Q: The target is a bacterial nitrogenase/oxidoreductase component 1 domain-containing protein, with this sequence: MKRTAPPSFSATERAAARATRLAAPYPLGEEGTTAWLKAAADAFGVAPDLFERVTAPGRARAHKAVALYRPMLEGRSAFFFPDSQMEPSLARFLLREAGMDVLEIGSPFLHRSHLAEEFALLPPHIQMSEGQDVDLQIDRCRAARPDITICGMGLGNPLEAEGLTTKWSIEFVFTPIHGYEQAGDLAELFARPLNRKRALGLDAGAAQKAEAASCS

The starting design is a 72-residue minibinder: SSEEKMKELEELIDKLYKEENIDYDELLEKFKKFNSSHDHILFLLFMESLKEKGASKEIISKAFIIIVKVFS

Here is the predicted structure of the unmutated complex.
């Protein structure tokens, strides 16, 4: 029976438990990556002036990389169905770095204590939900007519059939999206479905949203 | 697999801690290839393991610089 591990194995288990308790956002874009690295630097006693010096080049590059996609993204709206728990961090990136609006953040679990600093960066008017009633969330999505809806594959095809543009959340599993280097690629992942619809002459989302707003 | 990544990480930690002449460029290149879209937590495990082994503040700072470079 191997009930107790050697000190090195127990040390690895303690390291893993400590790492999962780090209160930090997902390292997405410039702001999220900086916040993640800052939490790590603080936890491990890295000097503040060293932190600022070594992160500055990546911060500048990430900001510039995202800026290349702002013309396509700025002013467009996003709506998140629950999937991965990354939704608050993705929404923060879209709002604060890509210039998008976010109409609702659905997440399997809104970890308010762990992500408190991230939630403080979000406008207080954003609807938040934990998937308690999918039909009600779908009704809100239909009424809101977001320019892009982030959802699982099960909702993607039905929503596309109703004329809504979707981004399937599984793509964030298979695509590198973390860190300063990937900030532009992350922005491009959201720009891609909008560009595809525009190139095919199917980008009716803004017109639909304007028409729906005039009717409400 | 996660188990293989953890074992490789532990080997890197032992090499970094034990060797006075660390090739940080090689470590960076390995971490870049090791770092997939879901591997960022492994860098916290790397840092915590160095701390548990008694790594100096200088070694901790050098490891942090490598992590920043992986994200850059």
């Amino acid at each position: 029976m191997k009930r107790t591990a050697p000190p090195s194995f127990s040390a690895t288990e303690r390291a893993a438990a400590r790492a999962t308790r780090l209160a930090a956002p997902y390292p997405l874009g410039e702001e999220g990556t900086t916040a993640w690295l800052k939490a790590a630097a603080d936890a491990f006693g890295v000097a503040p002036d060293l932190f600022e010096r070594v992160t500055a080049p990546g911060r500048a590059r990430a900001h510039k990389a995202v800026a290349l996609y702002r013309p396509m993204l700025e002013g467009r709206s996003a709506f998140f169905f629950p999937d991965s728990q990354m939704e608050p961090s993705l929404a923060r990136f879209l709002l604060r770095e890509a210039g998008m609006d976010v109409l609702e953040i659905g997440s399997p679990f809104l970890h308010r204590s762990h992500l408190a600093e991230e939630f403080a960066l979000l406008p207080p008017h954003i609807q938040m939900s934990e998937g308690q009633d999918v039909d009600l969330q779908i009704d809100r999505c239909r009424a809101a007519r977001p320019d892009i809806t982030i959802c699982g594959m099960g909702l993607g095809n039905p929503l596309e059939a109703e004329g809504l543009t979707t981004k399937w959340s599984i793509e964030f599993v298979f695509t590198p999206i973390h860190g300063y280097e990937q900030a532009g690629d992350l922005a491009e992942l959201f720009a891609r479905p909008l560009n595809r619809k525009r190139a095919l002459g199917l980008d009716a989302g803004a017109a639909q949203k304007a028409e729906a707003a005039s009717c409400s | 697999s996660s188990e293989e990544k953890m074992k490789e990480l532990e080997e890197l930690i032992d090499k970094l801690y034990k060797e006075e002449n660390i090739d940080y460029d090689e470590l960076l290149e390995k971490f870049k290839k090791f770092n997939s879209s879901h591997d960022h937590i492994l860098f916290l495990l790397f840092m915590e393991s160095l701390k548990e082994k008694g790594a100096s503040k200088e070694i901790i700072s050098k490891a942090f610089i490598i992590i920043v470079k992986v994200f850059s």

How does it sit?

A: Every structure and binding effect here is computed, and none is measured. The binder's third and fourth helices cover a largely hydrophobic surface that includes the target's Ala19, Trp36, Leu37 and Phe44. Binder Glu48 and Glu52 form salt bridges with target arginines, and the binder's tail hydrogen-bonds to the backbone of target Tyr180 and Glu181.

Q: What does the binder substitution Ser37→Leu do, in helix 2?

A: Predicted binding is weaker. Serine makes a backbone hydrogen bond with target His178, whereas leucine leans against that residue, Tyr26 and Pro27. The pose shifts, suggesting that leucine does not fit the original arrangement. The starting design stays.

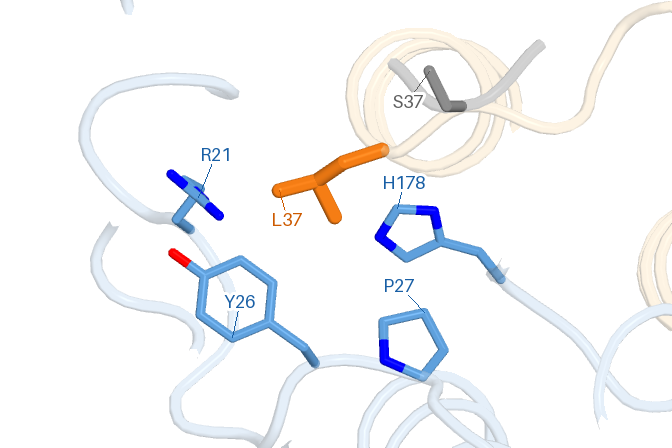
Ser37→Leu near target Tyr26, Pro27 and His178, with the old binder laid onto the new pose, the old side chain gray, the new one orange and target residues blue. In every panel, a dashed line is a polar contact in that particular model; some don't hold up in repeat predictions, and the text doesn't count them.

Q: What about Leu44→Ala, in helix 3?

A: Predicted binding is about the same. Alanine still meets target Ala19 and Trp36 but no longer reaches Leu22, so leucine's bulk appears dispensable. The substitution is not kept.

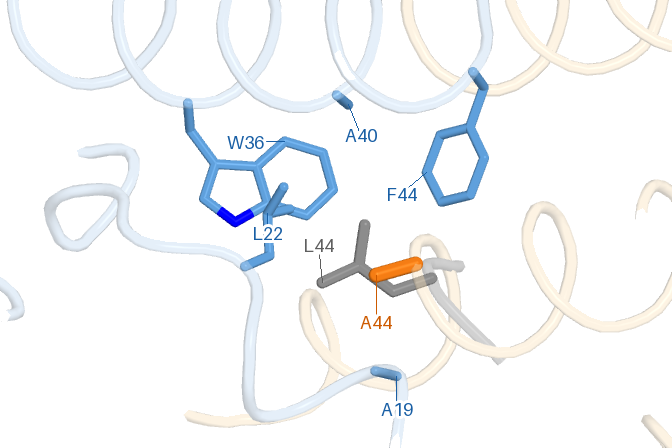
Leu44→Ala beside target Ala19, Leu22 and Trp36.

Q: And Ser37→Val with Glu52→Arg?

A: The pair leaves predicted binding essentially unchanged and is dropped. Valine trades the hydrogen bond for contact with target Val173 and His178. Arg52 loses glutamate's salt bridges to target Arg14 and Arg18, and binder Glu48 loses its own bridge. Either these charge pairs matter little or other changes offset their loss.

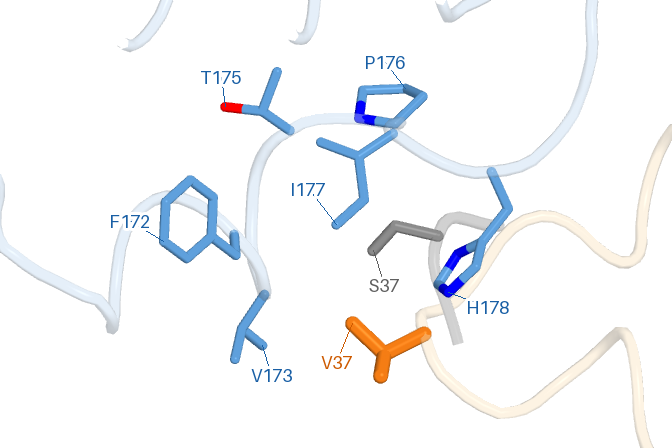
Ser37→Val near target Val173 and His178.

Q: How do Phe43→Met and Ser61→Glu fare together?

A: The design is predicted to bind more tightly. In helix 3, methionine only grazes target Trp36, which phenylalanine rested against. In helix 4, serine hardly reached target Leu50, but glutamate lies along Val46 and Leu50 and hydrogen-bonds to the backbone of Ala47. That added reach is a plausible cause, though neither substitution is tested alone. Both enter the best design so far.

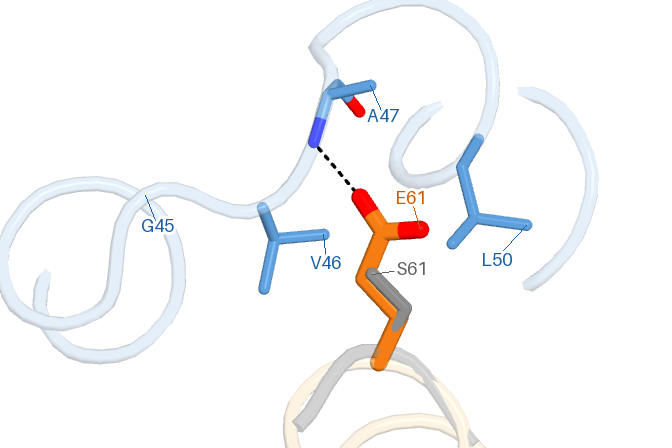
Ser61→Glu beside target Val46, Ala47 and Leu50.

Q: What comes of Ser2→Tyr, in helix 1?

A: There is no appreciable change in predicted binding. Neither residue makes lasting contact with the target, so the ring seems to add nothing. Serine stays.

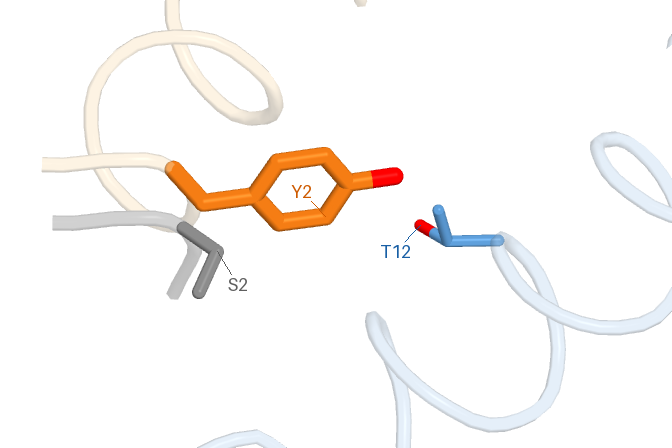
Ser2→Tyr with target Thr12.

Q: And Leu45→Ala, in helix 3?

A: Predicted binding is stronger. Alanine touches target Ala15 and Ala16 just as leucine did. Those small residues present a flat stretch of helix, and a methyl group may sit against it more comfortably. Ala45 joins Met43 and Glu61 in the best design so far.

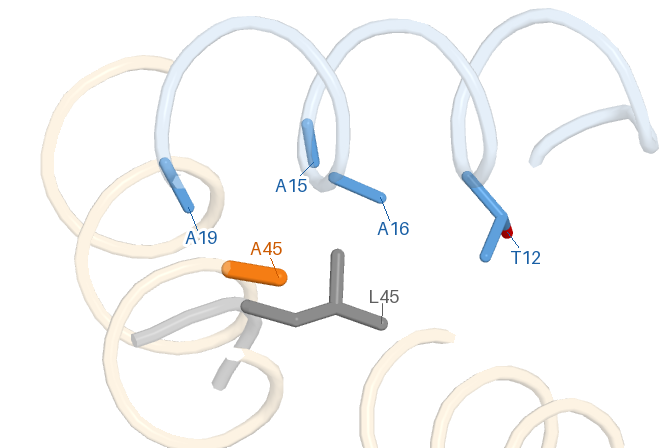
Leu45→Ala facing target Ala15 and Ala16.

Q: What happens with Phe71→Gln, at the end of helix 4?

A: Predicted binding holds about level. Glutamine loses target Pro27 and His178 but retains Thr33, Trp36, Leu37 and Gly179, along with the backbone hydrogen bonds to Tyr180 and Glu181. The aromatic ring appears optional, though Phe71 stays.

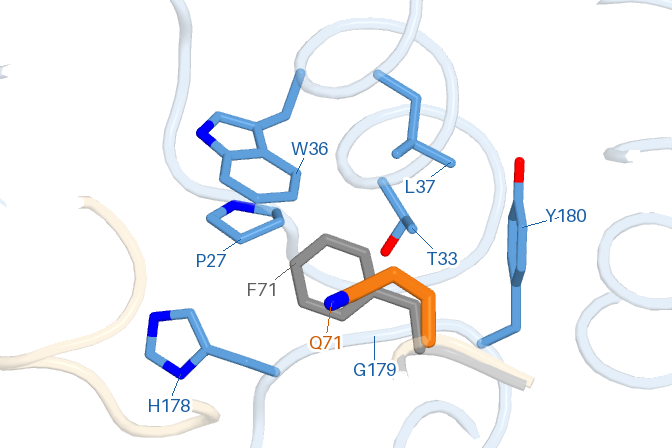
Phe71→Gln among target Pro27, Trp36, Leu37 and Gly179.

Q: What about Glu20→Asn with Phe64→Gln?

A: This design is predicted to bind much more weakly and is discarded. Loop position 20 is off the interface with either residue. Phe64, in helix 4, nestles among target Leu37, Ala41, Val46 and Phe51; glutamine loses Phe51 and hydrogen-bonds to the backbone of Leu37. A polar amide in this greasy pocket is the likelier cause, although the trial cannot separate the two substitutions.

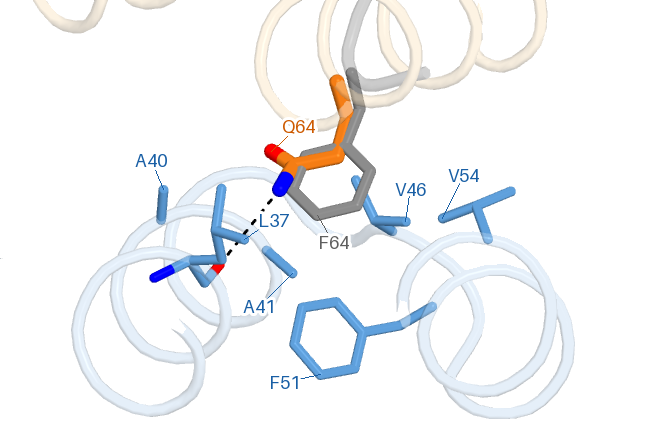
Phe64→Gln among target Leu37, Ala41, Val46 and Phe51.

Q: And Gly54→Phe, in the loop after helix 3?

A: Predicted binding is weaker, so glycine stays. Neither residue engages the target, but binder Lys51 loses touch with target Phe44. Glycine may permit a turn that phenylalanine strains.

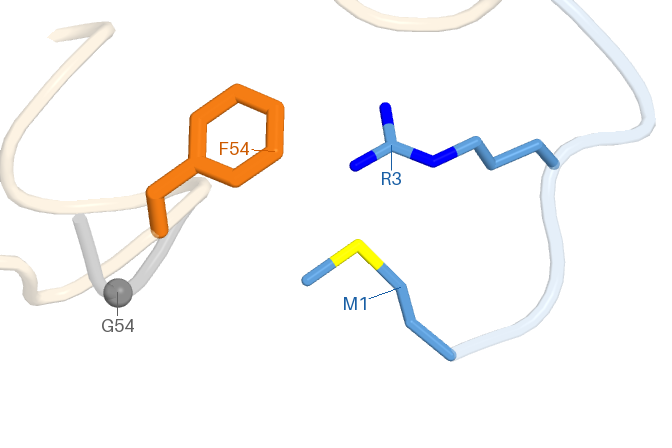
Gly54→Phe with target Met1 and Arg3.

Q: How does the trial of Lys53→Pro with Ser72→Lys turn out?

A: Predicted binding is far weaker, and neither is kept. Position 53 has no lasting target contact before or after. At the binder's tip, lysine preserves serine's backbone hydrogen bond with target Arg61 and adds contact with Glu181. These contacts do not explain the drop; proline may distort helix 3, but its effect is not isolated.

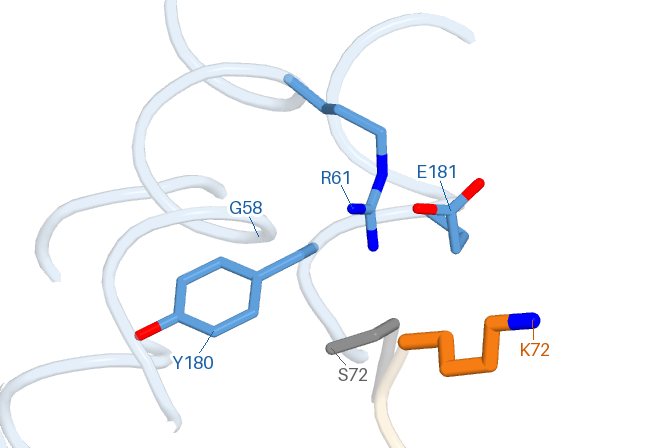
Ser72→Lys near target Arg61 and Glu181.

Q: And Lys18→Ser with Ser72→Ile?

A: The design is predicted to bind more weakly, so both are dropped. Position 18, in helix 1, stays clear of the target. Isoleucine gives up the bond to target Arg61, settles against Leu37, Gly179 and Tyr180, and forms backbone bonds with Tyr180 and Glu181. The pose shifts, and binder Phe71 loses target Pro27, Thr33 and Trp36, as though isoleucine were competing for its site.

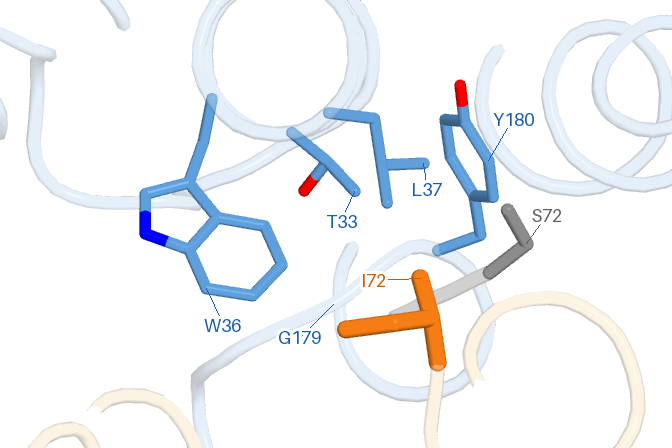
Ser72→Ile near target Leu37, Gly179 and Tyr180, with the old binder laid onto the new pose.

Q: What does Phe71→Leu do?

A: Predicted binding is much the same, and Phe71 remains. Leucine holds target Trp36, Leu37, Gly179 and the backbone bond to Tyr180, but loses Pro27, Thr33 and His178. Binder Ser72 takes over the bond to target Glu181, releasing Arg61. As with glutamine, a smaller footprint seems sufficient.

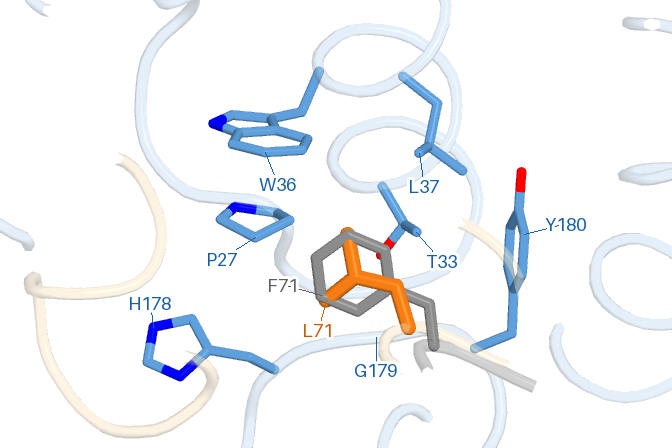
Phe71→Leu beside target Trp36, Leu37 and Gly179.

Q: What about Ala45→Asn?

A: Predicted binding is weaker. Asparagine touches target Ala16 but loses Ala15, and binder Lys51 and Ile65 lose contacts farther away. Like leucine, it may be too bulky here, and the target's methyl groups offer its amide no partner. Alanine stays.

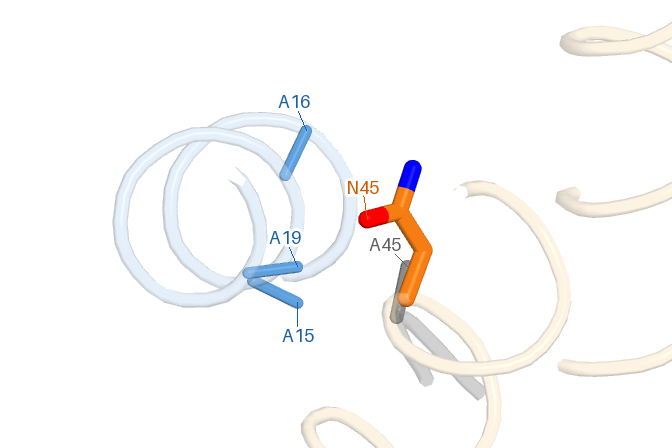
Ala45→Asn facing target Ala15 and Ala16.

Q: And Ile13→Ala with His40→Gln?

A: The pair is predicted to bind more weakly and is set aside. In helix 1, alanine loses isoleucine's contact with target Thr12. In helix 3, glutamine keeps histidine's contacts with target Pro27, Trp36 and His178 and adds a hydrogen bond to His178. Trimming Ile13 may cost contact or loosen the binder's fold, but either substitution could be responsible.

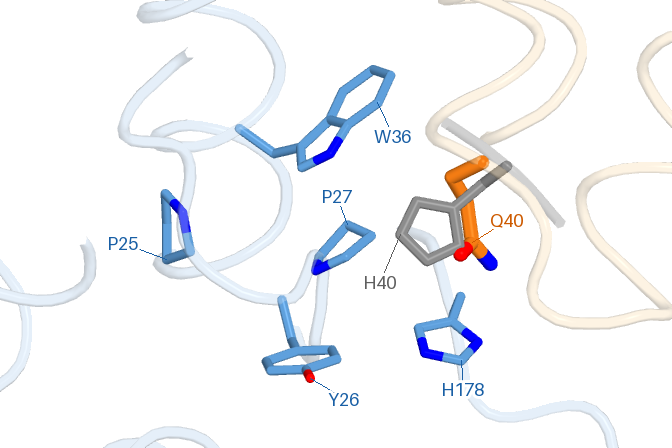
His40→Gln near target Pro27, Trp36 and His178.

Q: What follows from Leu9→Val with Leu44→Asn?

A: Predicted binding hardly moves, and neither is adopted. Valine, in helix 1, no longer reaches target Thr12. Asparagine keeps target Trp36 and exchanges Ala19 and Ala23 for Phe44. Binder position 44 again looks tolerant.

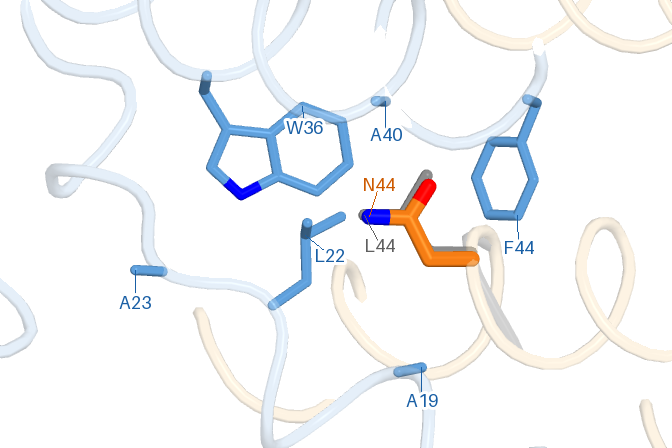
Leu44→Asn among target Ala19, Ala23, Trp36 and Phe44.

Q: And Ile13→Leu with Ile67→Arg?

A: Predicted binding is much weaker, so both isoleucines stay. Leucine preserves the contact with target Thr12. Ile67, in helix 4, only brushes target Trp36 and Leu37, while arginine lies against Trp36, and binder Ser72 loses its bond to target Arg61. Burying a charge beside hydrophobic residues could be costly, though a contribution from Leu13 cannot be excluded.

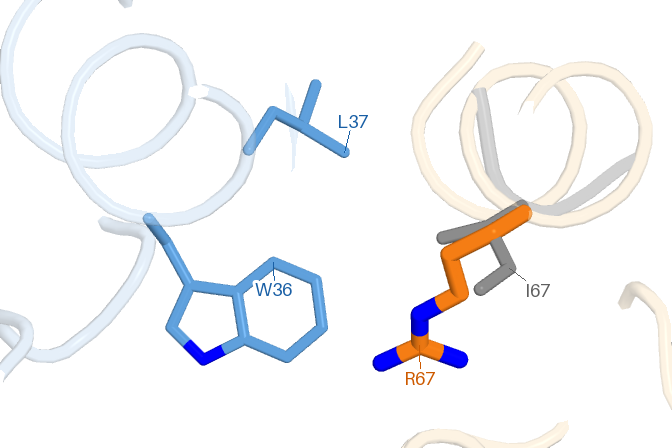
Ile67→Arg beside target Trp36 and Leu37.

Q: What is the effect of Glu48→His, in helix 3?

A: Predicted binding is about unchanged. Histidine gives up the salt bridge to target Arg18 but still touches it and Phe44, and swaps Ala15 for Ala19. The bridge seems replaceable, though Glu48 is retained.

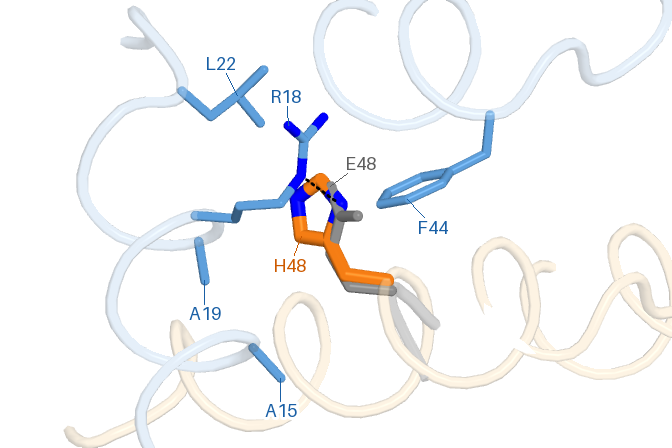
Glu48→His near target Arg18, Ala19 and Phe44.

Q: And His40→Val?

A: Predicted binding stays about where it is. Valine meets target Pro27, Trp36 and His178 just as histidine does, suggesting that the site needs no particular ring chemistry. His40 stays.

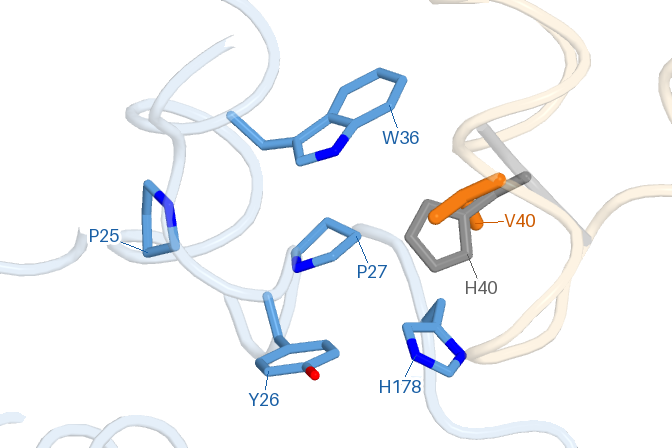
His40→Val near target Pro27, Trp36 and His178.

Q: Which design is best overall?

A: The one carrying Phe43→Met, Ser61→Glu and Leu45→Ala, which is predicted to bind much more tightly than the start, with a confidently modelled interface. Its sequence is: SSEEKMKELEELIDKLYKEENIDYDELLEKFKKFNSSHDHILMLAFMESLKEKGASKEIIEKAFIIIVKVFS

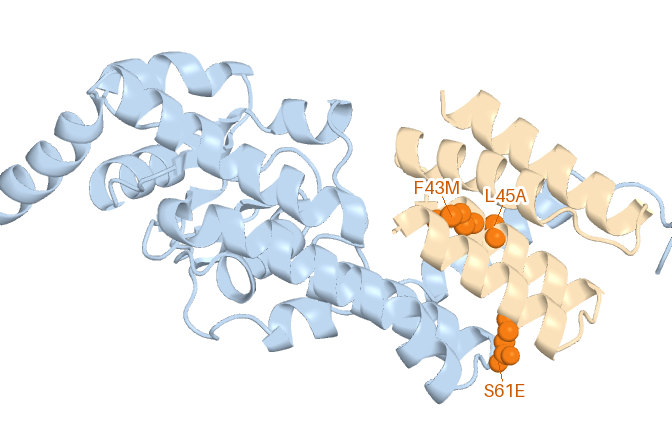
The final complex, with the target pale blue, the binder pale orange and the side chains that differ from the start as orange spheres.

Q: What does this target want from a binder?

A: The predictions favor a close, mostly hydrophobic fit by helices 3 and 4. The clearest preference is at binder position 45, where alanine does better than leucine or asparagine against target Ala15 and Ala16. Paired substitutions point, less certainly, to a large hydrophobic residue at 64 for the pocket by target Phe51, an uncharged one at 67, and Met43 together with Glu61, which reaches the backbone of target Ala47. Binder Ile41, Met47, Ile60, Ile65 and Val68 also line the interface but are untested.

Binder positions 40, 44, 48 and 71 contact the target yet tolerate other side chains, and the salt bridges do not appear essential. The predictions argue against leucine at 37 and phenylalanine in place of Gly54. With the same doubt about pairs, they also discourage proline at 53, a bulky residue at 72, changes to Ile13, and polar or charged groups at 64 and 67.